Fitting a nanobody to the strands of an Ig-like domain

A site made mostly of β-strands poses a mixed chemical problem: a binder must cover exposed nonpolar groups without stranding the neighbouring charges and backbone groups away from water. Here the site belonged to an SDR-like Ig domain-containing protein from an unclassified Microbacterium, and the binder was a nanobody. All structures and rankings were computed predictions, not measurements.

Target sequence: MVGVTSITGPTPGGQLTVGDVATLKGTWDATAANPQPGEAFTIGLPAQFDFPEAITFPLWGVDDNGDPISYGTCITDPATSVATCTLSDAVAGRIDISGTWEFDIEAVEATELKAVEFDLNGAKVPRCGPAPVSRSRGRRRW

Starting nanobody: EVQLVESGGGLVQAGGSLRLSCVASGIDIDDSWMAWYRQPPGNERDWVATITPGKTYYADSVKGRFTVSRDNAKNTLYLQMNSLEPEDTATYYCWDFYRDIWGQGTLVTVSS

The predicted pose of the binder on its target:
């Protein structure tokens, strides 16, 4: 399954403000599944966030020893606010595989909600803070 | 821009110890997946160690001698190398899984 583990802005533990770039980190877990090459999962951002740019990057995990291995490819799409990760042939014949994903997101809309909803492979998943607030400080590097 | 900068390499006698540093800028390494690799002279890069938020992993050739760790406040990844052997002679690189970026490397030479 797909999950979000953290959203970390420029100030760890601090609030996000509109204009901040944060790192969104999550997991994917095919334990008890039989993942096939070409299967995909999606991550949909809530209205408060967007992707700052379209990027392509490996879907990372580790092999049985802990050596880094790519299990696929992820693509972010700022036009739709959706990331798609597609499994490669590296998953063939493997069971109980899992890994992580992470990418930059930009806070584009403030909210007073205590939680914002991510669309994790079609499931709406609420995530408690940090949520963006109105900006009162200068801009940051990303 | 994202950069990783290794330091702490040098010449050390067999049996000695050395701690390498990898300072990150432009990214927050907290809870990041990162690794150390090494490239012996005239050879390809070999995996050394991986650090994830909850786990560390080591190549068989370094288990028990090397320890990977990080200091999130300094945004720095470390590799503590003990009981060094001449076969550990290499340029050591840190690598960020997520951004697929490498440092410039730091040379470690272990003399017999």
């Amino acid at each position: 399954m797909v999950g979000v583990t953290s959203i970390t802005g420029p100030t760890p533990g601090g609030q996000l403000t509109v204009g901040d770039v944060a790192t969104l980190k999550g997991t994917w877990d095919a334990t008890a599944a039989n993942p096939q090459p070409g299967e995909a999962f999606t991550i949909g951002l809530p209205a408060q966030f967007d992707f700052p740019e379209a990027i392509t990057f490996p879907l990372w995990g580790v092999d049985d020893n802990g050596d880094p291995i790519s299990y696929g490819t992820c693509i972010t799409d700022p036009a739709t606010s959706v990331a798609t990760c597609t499994l490669s042939d590296a998953v063939a014949g493997r069971i109980d595989i899992s890994g992580t994903w992470e990418f930059d997101i930009e806070a584009v809309e403030a909210t007073e909600l205590k939680a914002v909803e991510f669309d994790l492979n079609g499931a709406k998943v609420p995530r408690c803070g940090p949520a963006p607030v109105s900006r009162s400080r200068g801009r940051r590097r990303w | 821009e994202v950069q990783l900068v290794e330091s702490g390499g040098g010449l050390v006698q067999a049996g000695g110890s050395l701690r390498l540093s990898c300072v990150a800028s432009g990214i927050d390494i907290d809870d990041s997946w990162m690794a150390w690799y090494r490239q012996p002279p005239g050879n390809e890069r070999d995996w050394v160690a991986t650090i994830t938020p909850g786990k560390t992993y080591y190549a068989d050739s370094v288990k028990g001698r090397f320890t990977v760790s990080r200091d999130n406040a300094k945004n720095t990844l470390y590799l503590q190398m003990n009981s060094l052997e001449p076969e550990d002679t290499a340029t050591y690189y840190c690598w960020d899984f997520y951004r697929d970026i490498w440092g410039q490397g730091t040379l470690v030479t272990v003399s017999s």

Residues were numbered sequentially along each chain, not by an antibody convention. Each candidate was built from, and compared with, the baseline, meaning the best design so far.

(1) The first candidate carried T52V/F97P/R99K. T52 in CDR2 had no consistent partner. In CDR3, F97 lay against target W60, V62 and P68, its backbone hydrogen-bonded to W60, while R99 formed salt bridges with target E102 and D104. The candidate ranked higher and became the baseline. V52 remained unengaged, P97 kept only the packing against W60, and K99 paired with D104 and hydrogen-bonded to target T23. Binder T50 lost its bond to the target G66 backbone, but D28 reached target P12, and D31 target T5 and S6. Better seating of CDR1 may have explained the gain, although no single mutation could be credited.

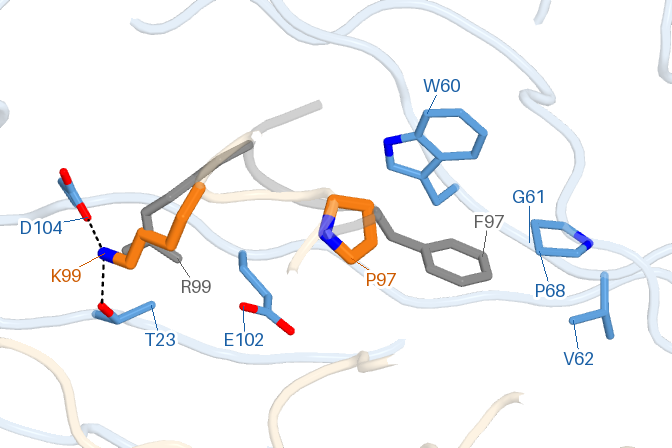
R99K and F97P, with old side chains in gray, new ones in orange, and target residues including T23, W60, E102 and D104 in blue. Only one of the repeated predictions is pictured each time, with dashes for its possible hydrogen bonds; some don't hold up in repeat predictions, and the text doesn't count them.

(2) D30Q/D31G/P97A altered D30, whose backbone bonded to target K25; D31, which touched target T5 and bonded to S6; and P97, which rested on target W60. It ranked far lower, and no reliable binding arrangement emerged. Lost side-chain contacts or more flexible loops were plausible causes.

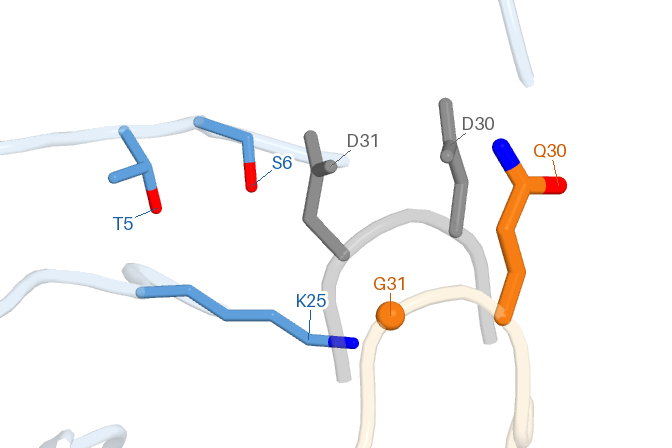
D31G and D30Q beside target T5, S6 and K25.

(3) Y98R replaced a CDR3 tyrosine that nestled among target F57, W60, T100, W101 and E102 and hydrogen-bonded to the backbones of W60 and T100. This mutation alone left the design ranking far lower, without a dependable pose. Arginine presumably could not reproduce the ring's fit, despite the acidic residue nearby.

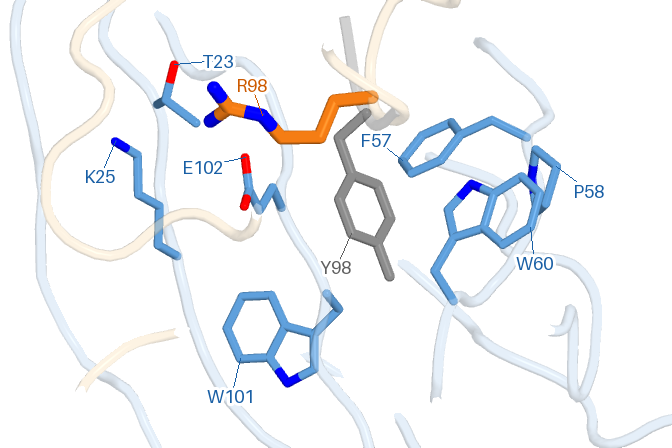
Y98R laid onto the baseline pose, near target F57, W60, W101 and E102.

(4) In I27S/W95F/Y98L, the original I27 in CDR1 only grazed target G9 and P10, W95 in CDR3 leaned on target W60, and Y98 sat between target W60 and E102. The combination ranked far lower and could not be placed with confidence. Given candidate 3, losing the tyrosine was the leading suspect, though the other mutations may have contributed.

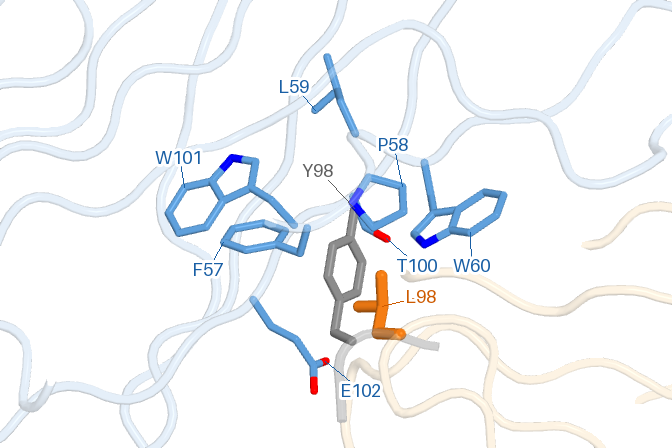
Y98L among target F57, W60, T100, W101 and E102.

(5) D30Q was then tested alone, at the CDR1 position whose backbone bonded to target K25. Ranking higher, it was carried forward. Q30 made the same bond, so the contacts did not explain the gain; shedding negative charge against an acid-rich site was one possibility. The result also pointed to D31G, P97A or both as the trouble in candidate 2.

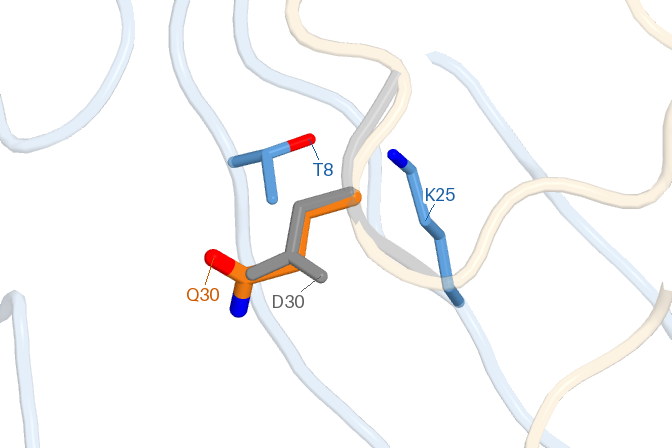
D30Q with target T8 and K25.

(6) S32Y/W95L enlarged a CDR1 serine that hydrogen-bonded to target K25 and shrank a tryptophan that covered target W60 and P68. The pair ranked far below the baseline, with no convincing complex. Crowding at position 32 or lost aromatic surface at 95 could each have been responsible.

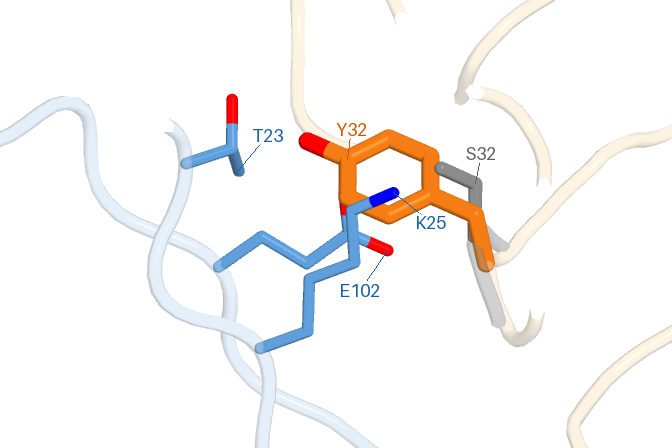
S32Y superimposed on the baseline pose, beside target T23, K25 and E102.

(7) P53L changed a CDR2 proline that only brushed target T5 and T100. The ranking was essentially unchanged, and proline was retained. Leucine settled against T5, but binder W33 lost contact with T100, suggesting an even trade.

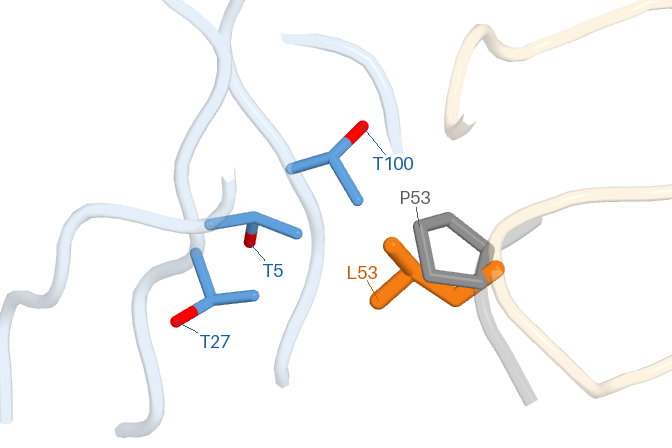
P53L near target T5, T27 and T100.

(8) Q30E/D31N/Y98L revisited Q30, bonded through its backbone to target K25; D31, which engaged target T5 and S6; and Y98, bonded to the backbones of target W60 and T100. It ranked far lower and yielded no trustworthy pose. Leucine, lacking both ring and hydroxyl, was again a likely cause, although its effect could not be separated from the CDR1 mutations.

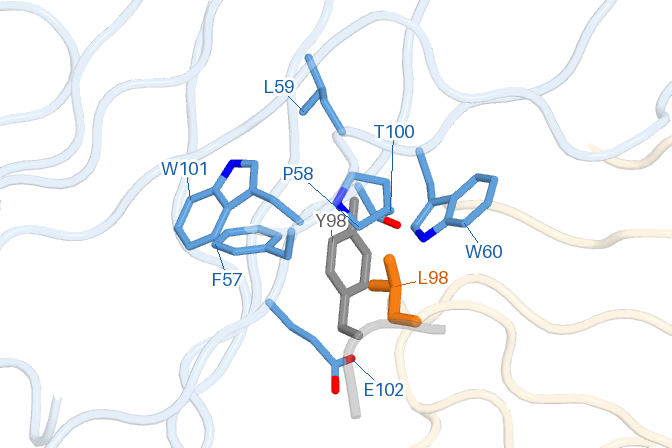
Y98L shown with target F57, L59, W60, T100 and W101.

(9) W33F/D96N modified CDR1 and CDR3 together. W33 spread across target W60, G61, V62, P68 and T100, with a backbone bond to target E102, while D96 held its negative charge close to that same glutamate. This candidate ranked far higher and took over as the baseline. F33 preserved the tryptophan's contacts, and N96 had no persistent partner. Binder K99 lost its bond to target T23, but Y37 bonded to target D67, W47 touched target N65, and T50 regained the target G66 backbone. Relief of charge repulsion seemed likely to have helped, and the smaller ring may have let the framework settle closer, but neither mutation was tested alone.

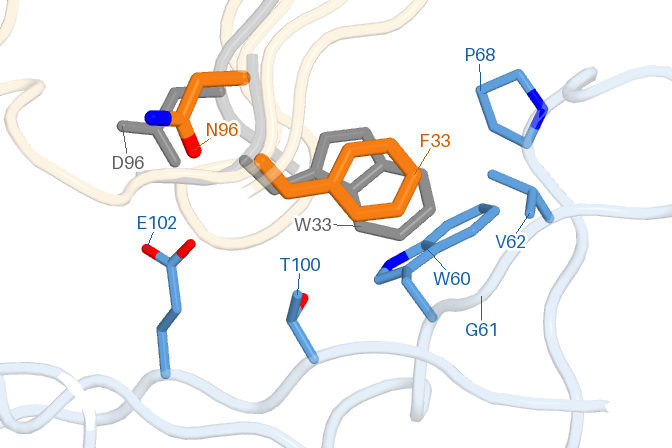
W33F and D96N with target W60, V62, P68, T100 and E102.

(10) F33Y/Y57V added a hydroxyl to the ring covering the patch around target G61 and shortened Y57 in CDR2, which lay over target V62 and G66. The result ranked lower. Y33 exchanged packing on G61 for a hydrogen bond to its backbone, and V57 reached only V62. Binder Y98 gained a bond to target T100, but Y37 traded its bond to target D67 for contact with P68, and T50 lost its bond to G66. The new interactions apparently did not repay those lost.

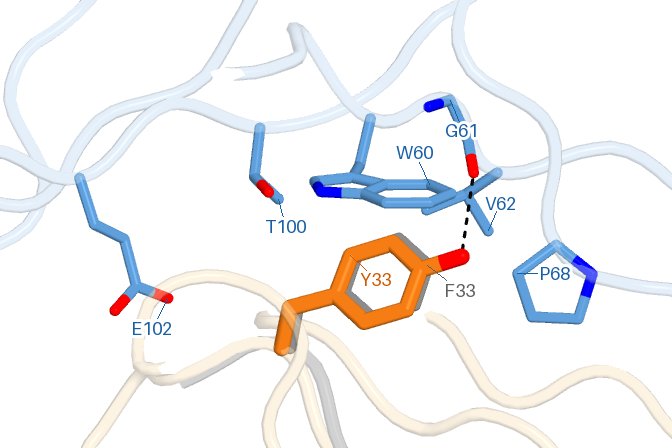
F33Y facing target W60, G61, V62, P68 and T100.

(11) F33Y/Y57H changed the same two rings, which both touched target V62, but kept position 57 aromatic. It too ranked below the baseline. H57 retained target V62 and G66, whereas Y33 again bonded to the target G61 backbone and now lost V62 and T100. Binder Y37 and Y98 changed contacts as in candidate 10. The shared hydroxyl at position 33 may have displaced the interface, though both candidates also lacked Y57.

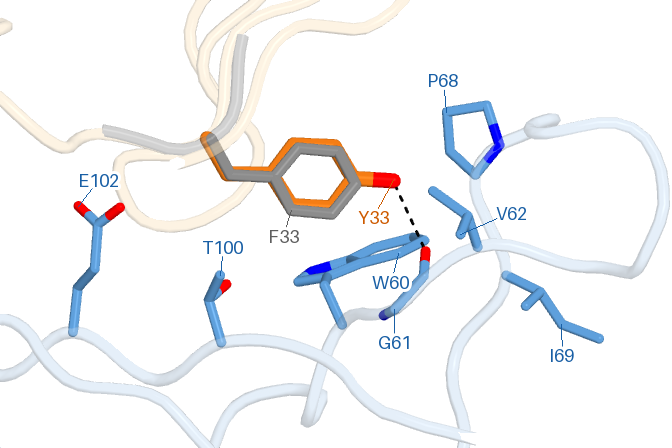
F33Y alongside target G61, V62, P68, I69 and T100.

(12) F33N put a small amide where phenylalanine had spanned target W60, G61, V62, P68 and T100. A far lower ranking followed. N33 engaged only T100, by packing and hydrogen bonding, and the backbone bond to target E102 disappeared. Among other shifts, binder D28 lost target P12 and V52 lost target T100. This patch appeared to need broad nonpolar cover that a hydrogen bond could not replace.

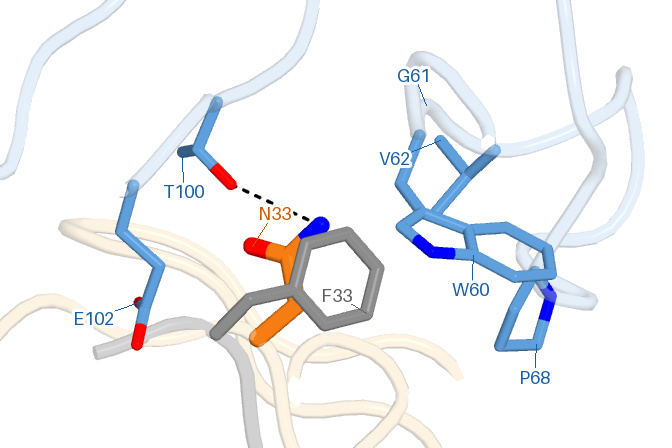
F33N with target W60, V62, P68, T100 and E102.

(13) D28T/F33W/Y98Q replaced D28 in CDR1, which touched target T8 and P12 and bonded through its backbone to target K25, along with the F33 and Y98 rings against target W60 and T100. The candidate ranked far lower, and its placement was uncertain. Because earlier baselines had accommodated W33, and every previous loss of Y98 had ended similarly, Y98Q was the most probable cause.

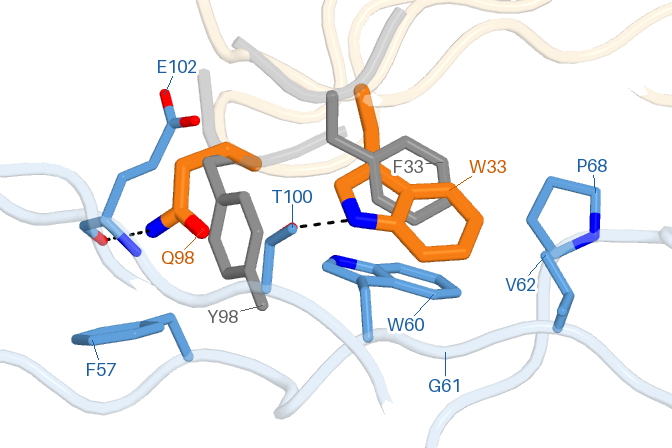
F33W and Y98Q around target F57, W60, V62, T100 and E102.

(14) Q30D/S32A/P97F restored two starting residues and removed a hydroxyl. The Q30 backbone had bonded to target K25, S32 had bonded to target K25 and E102, and P97 had touched target W60. Together the mutations ranked lower. D30 kept the backbone bond and F97 added target P68, but A32 scarcely reached the serine's partners. Binder D28 gained a salt bridge to K25 while losing target P12, and the bonds from D31 to target S6 and from F33 to E102 vanished. A loosened CDR1 network, together with the reversal of D30Q, offered a reasonable explanation.

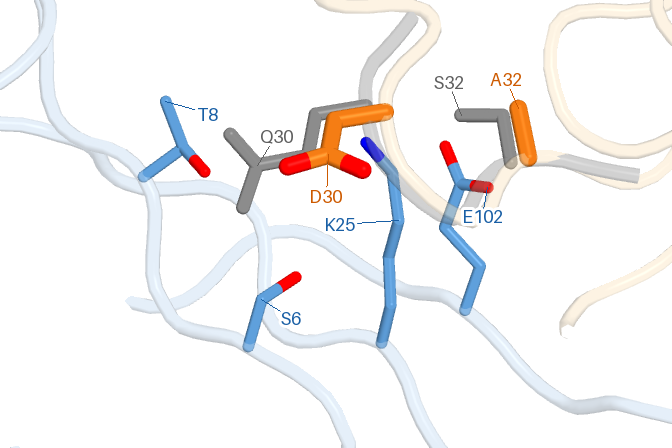
Q30D and S32A near target S6, T8, K25 and E102.

(15) S32K/F33V/P97Y exchanged the serine linking target K25 and E102, the ring over target V62 and P68, and the proline against target W60. It ranked far lower, with no credible binding geometry. Lysine may have repelled K25, valine may have covered too little surface, or tyrosine may have crowded CDR3.

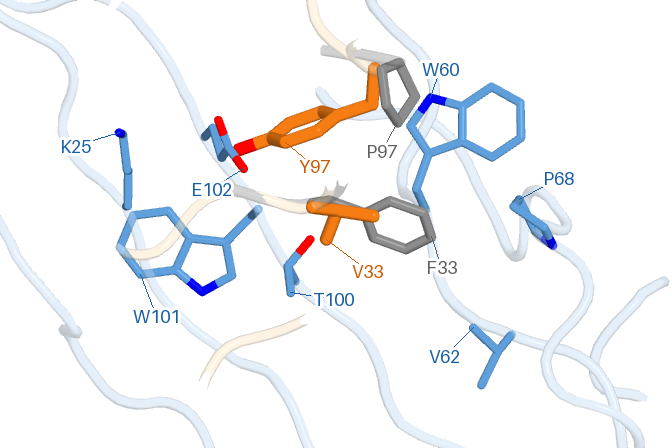
F33V and P97Y laid onto the baseline pose, with target K25, W60, V62, P68 and E102.

Candidate 9 was the best design overall. Carrying D30Q/W33F/T52V/D96N/F97P/R99K, it ranked far higher than the starting nanobody, and its interface was predicted with confidence.

Final nanobody: EVQLVESGGGLVQAGGSLRLSCVASGIDIQDSFMAWYRQPPGNERDWVATIVPGKTYYADSVKGRFTVSRDNAKNTLYLQMNSLEPEDTATYYCWNPYKDIWGQGTLVTVSS

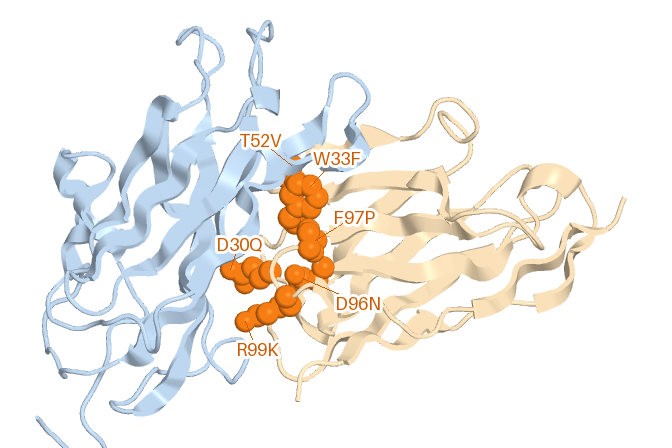
The whole final complex, with the target in pale blue, the binder in pale orange and side chains that differ from the start as orange spheres.

The predictions favored an aromatic core around target W60. Binder Y98 combined ring packing with hydrogen bonds to the target backbone, F33 gave nonpolar cover to target G61, V62, P68 and T100, and W95 and P97 lay against W60, although these two were never varied alone. Around that core, the favored design placed a small hydroxyl residue, S32, between target K25 and E102, D28 by target T8 and P12, D31 by target T5 and S6, and a positive K99 opposite target D104. Binder Y37, W47, T50 and Y57 held the target stretch from V62 to P68.

Neutral amides were preferred to aspartate at binder position 30 and, less certainly, at 96, while position 53 accepted proline or leucine. The predictions most clearly disfavored replacing Y98 or putting a small polar residue at 33. On evidence from combined mutations only, they also argued against tyrosine at 33, bulk or loss of the hydroxyl at 32, and smaller side chains at 95.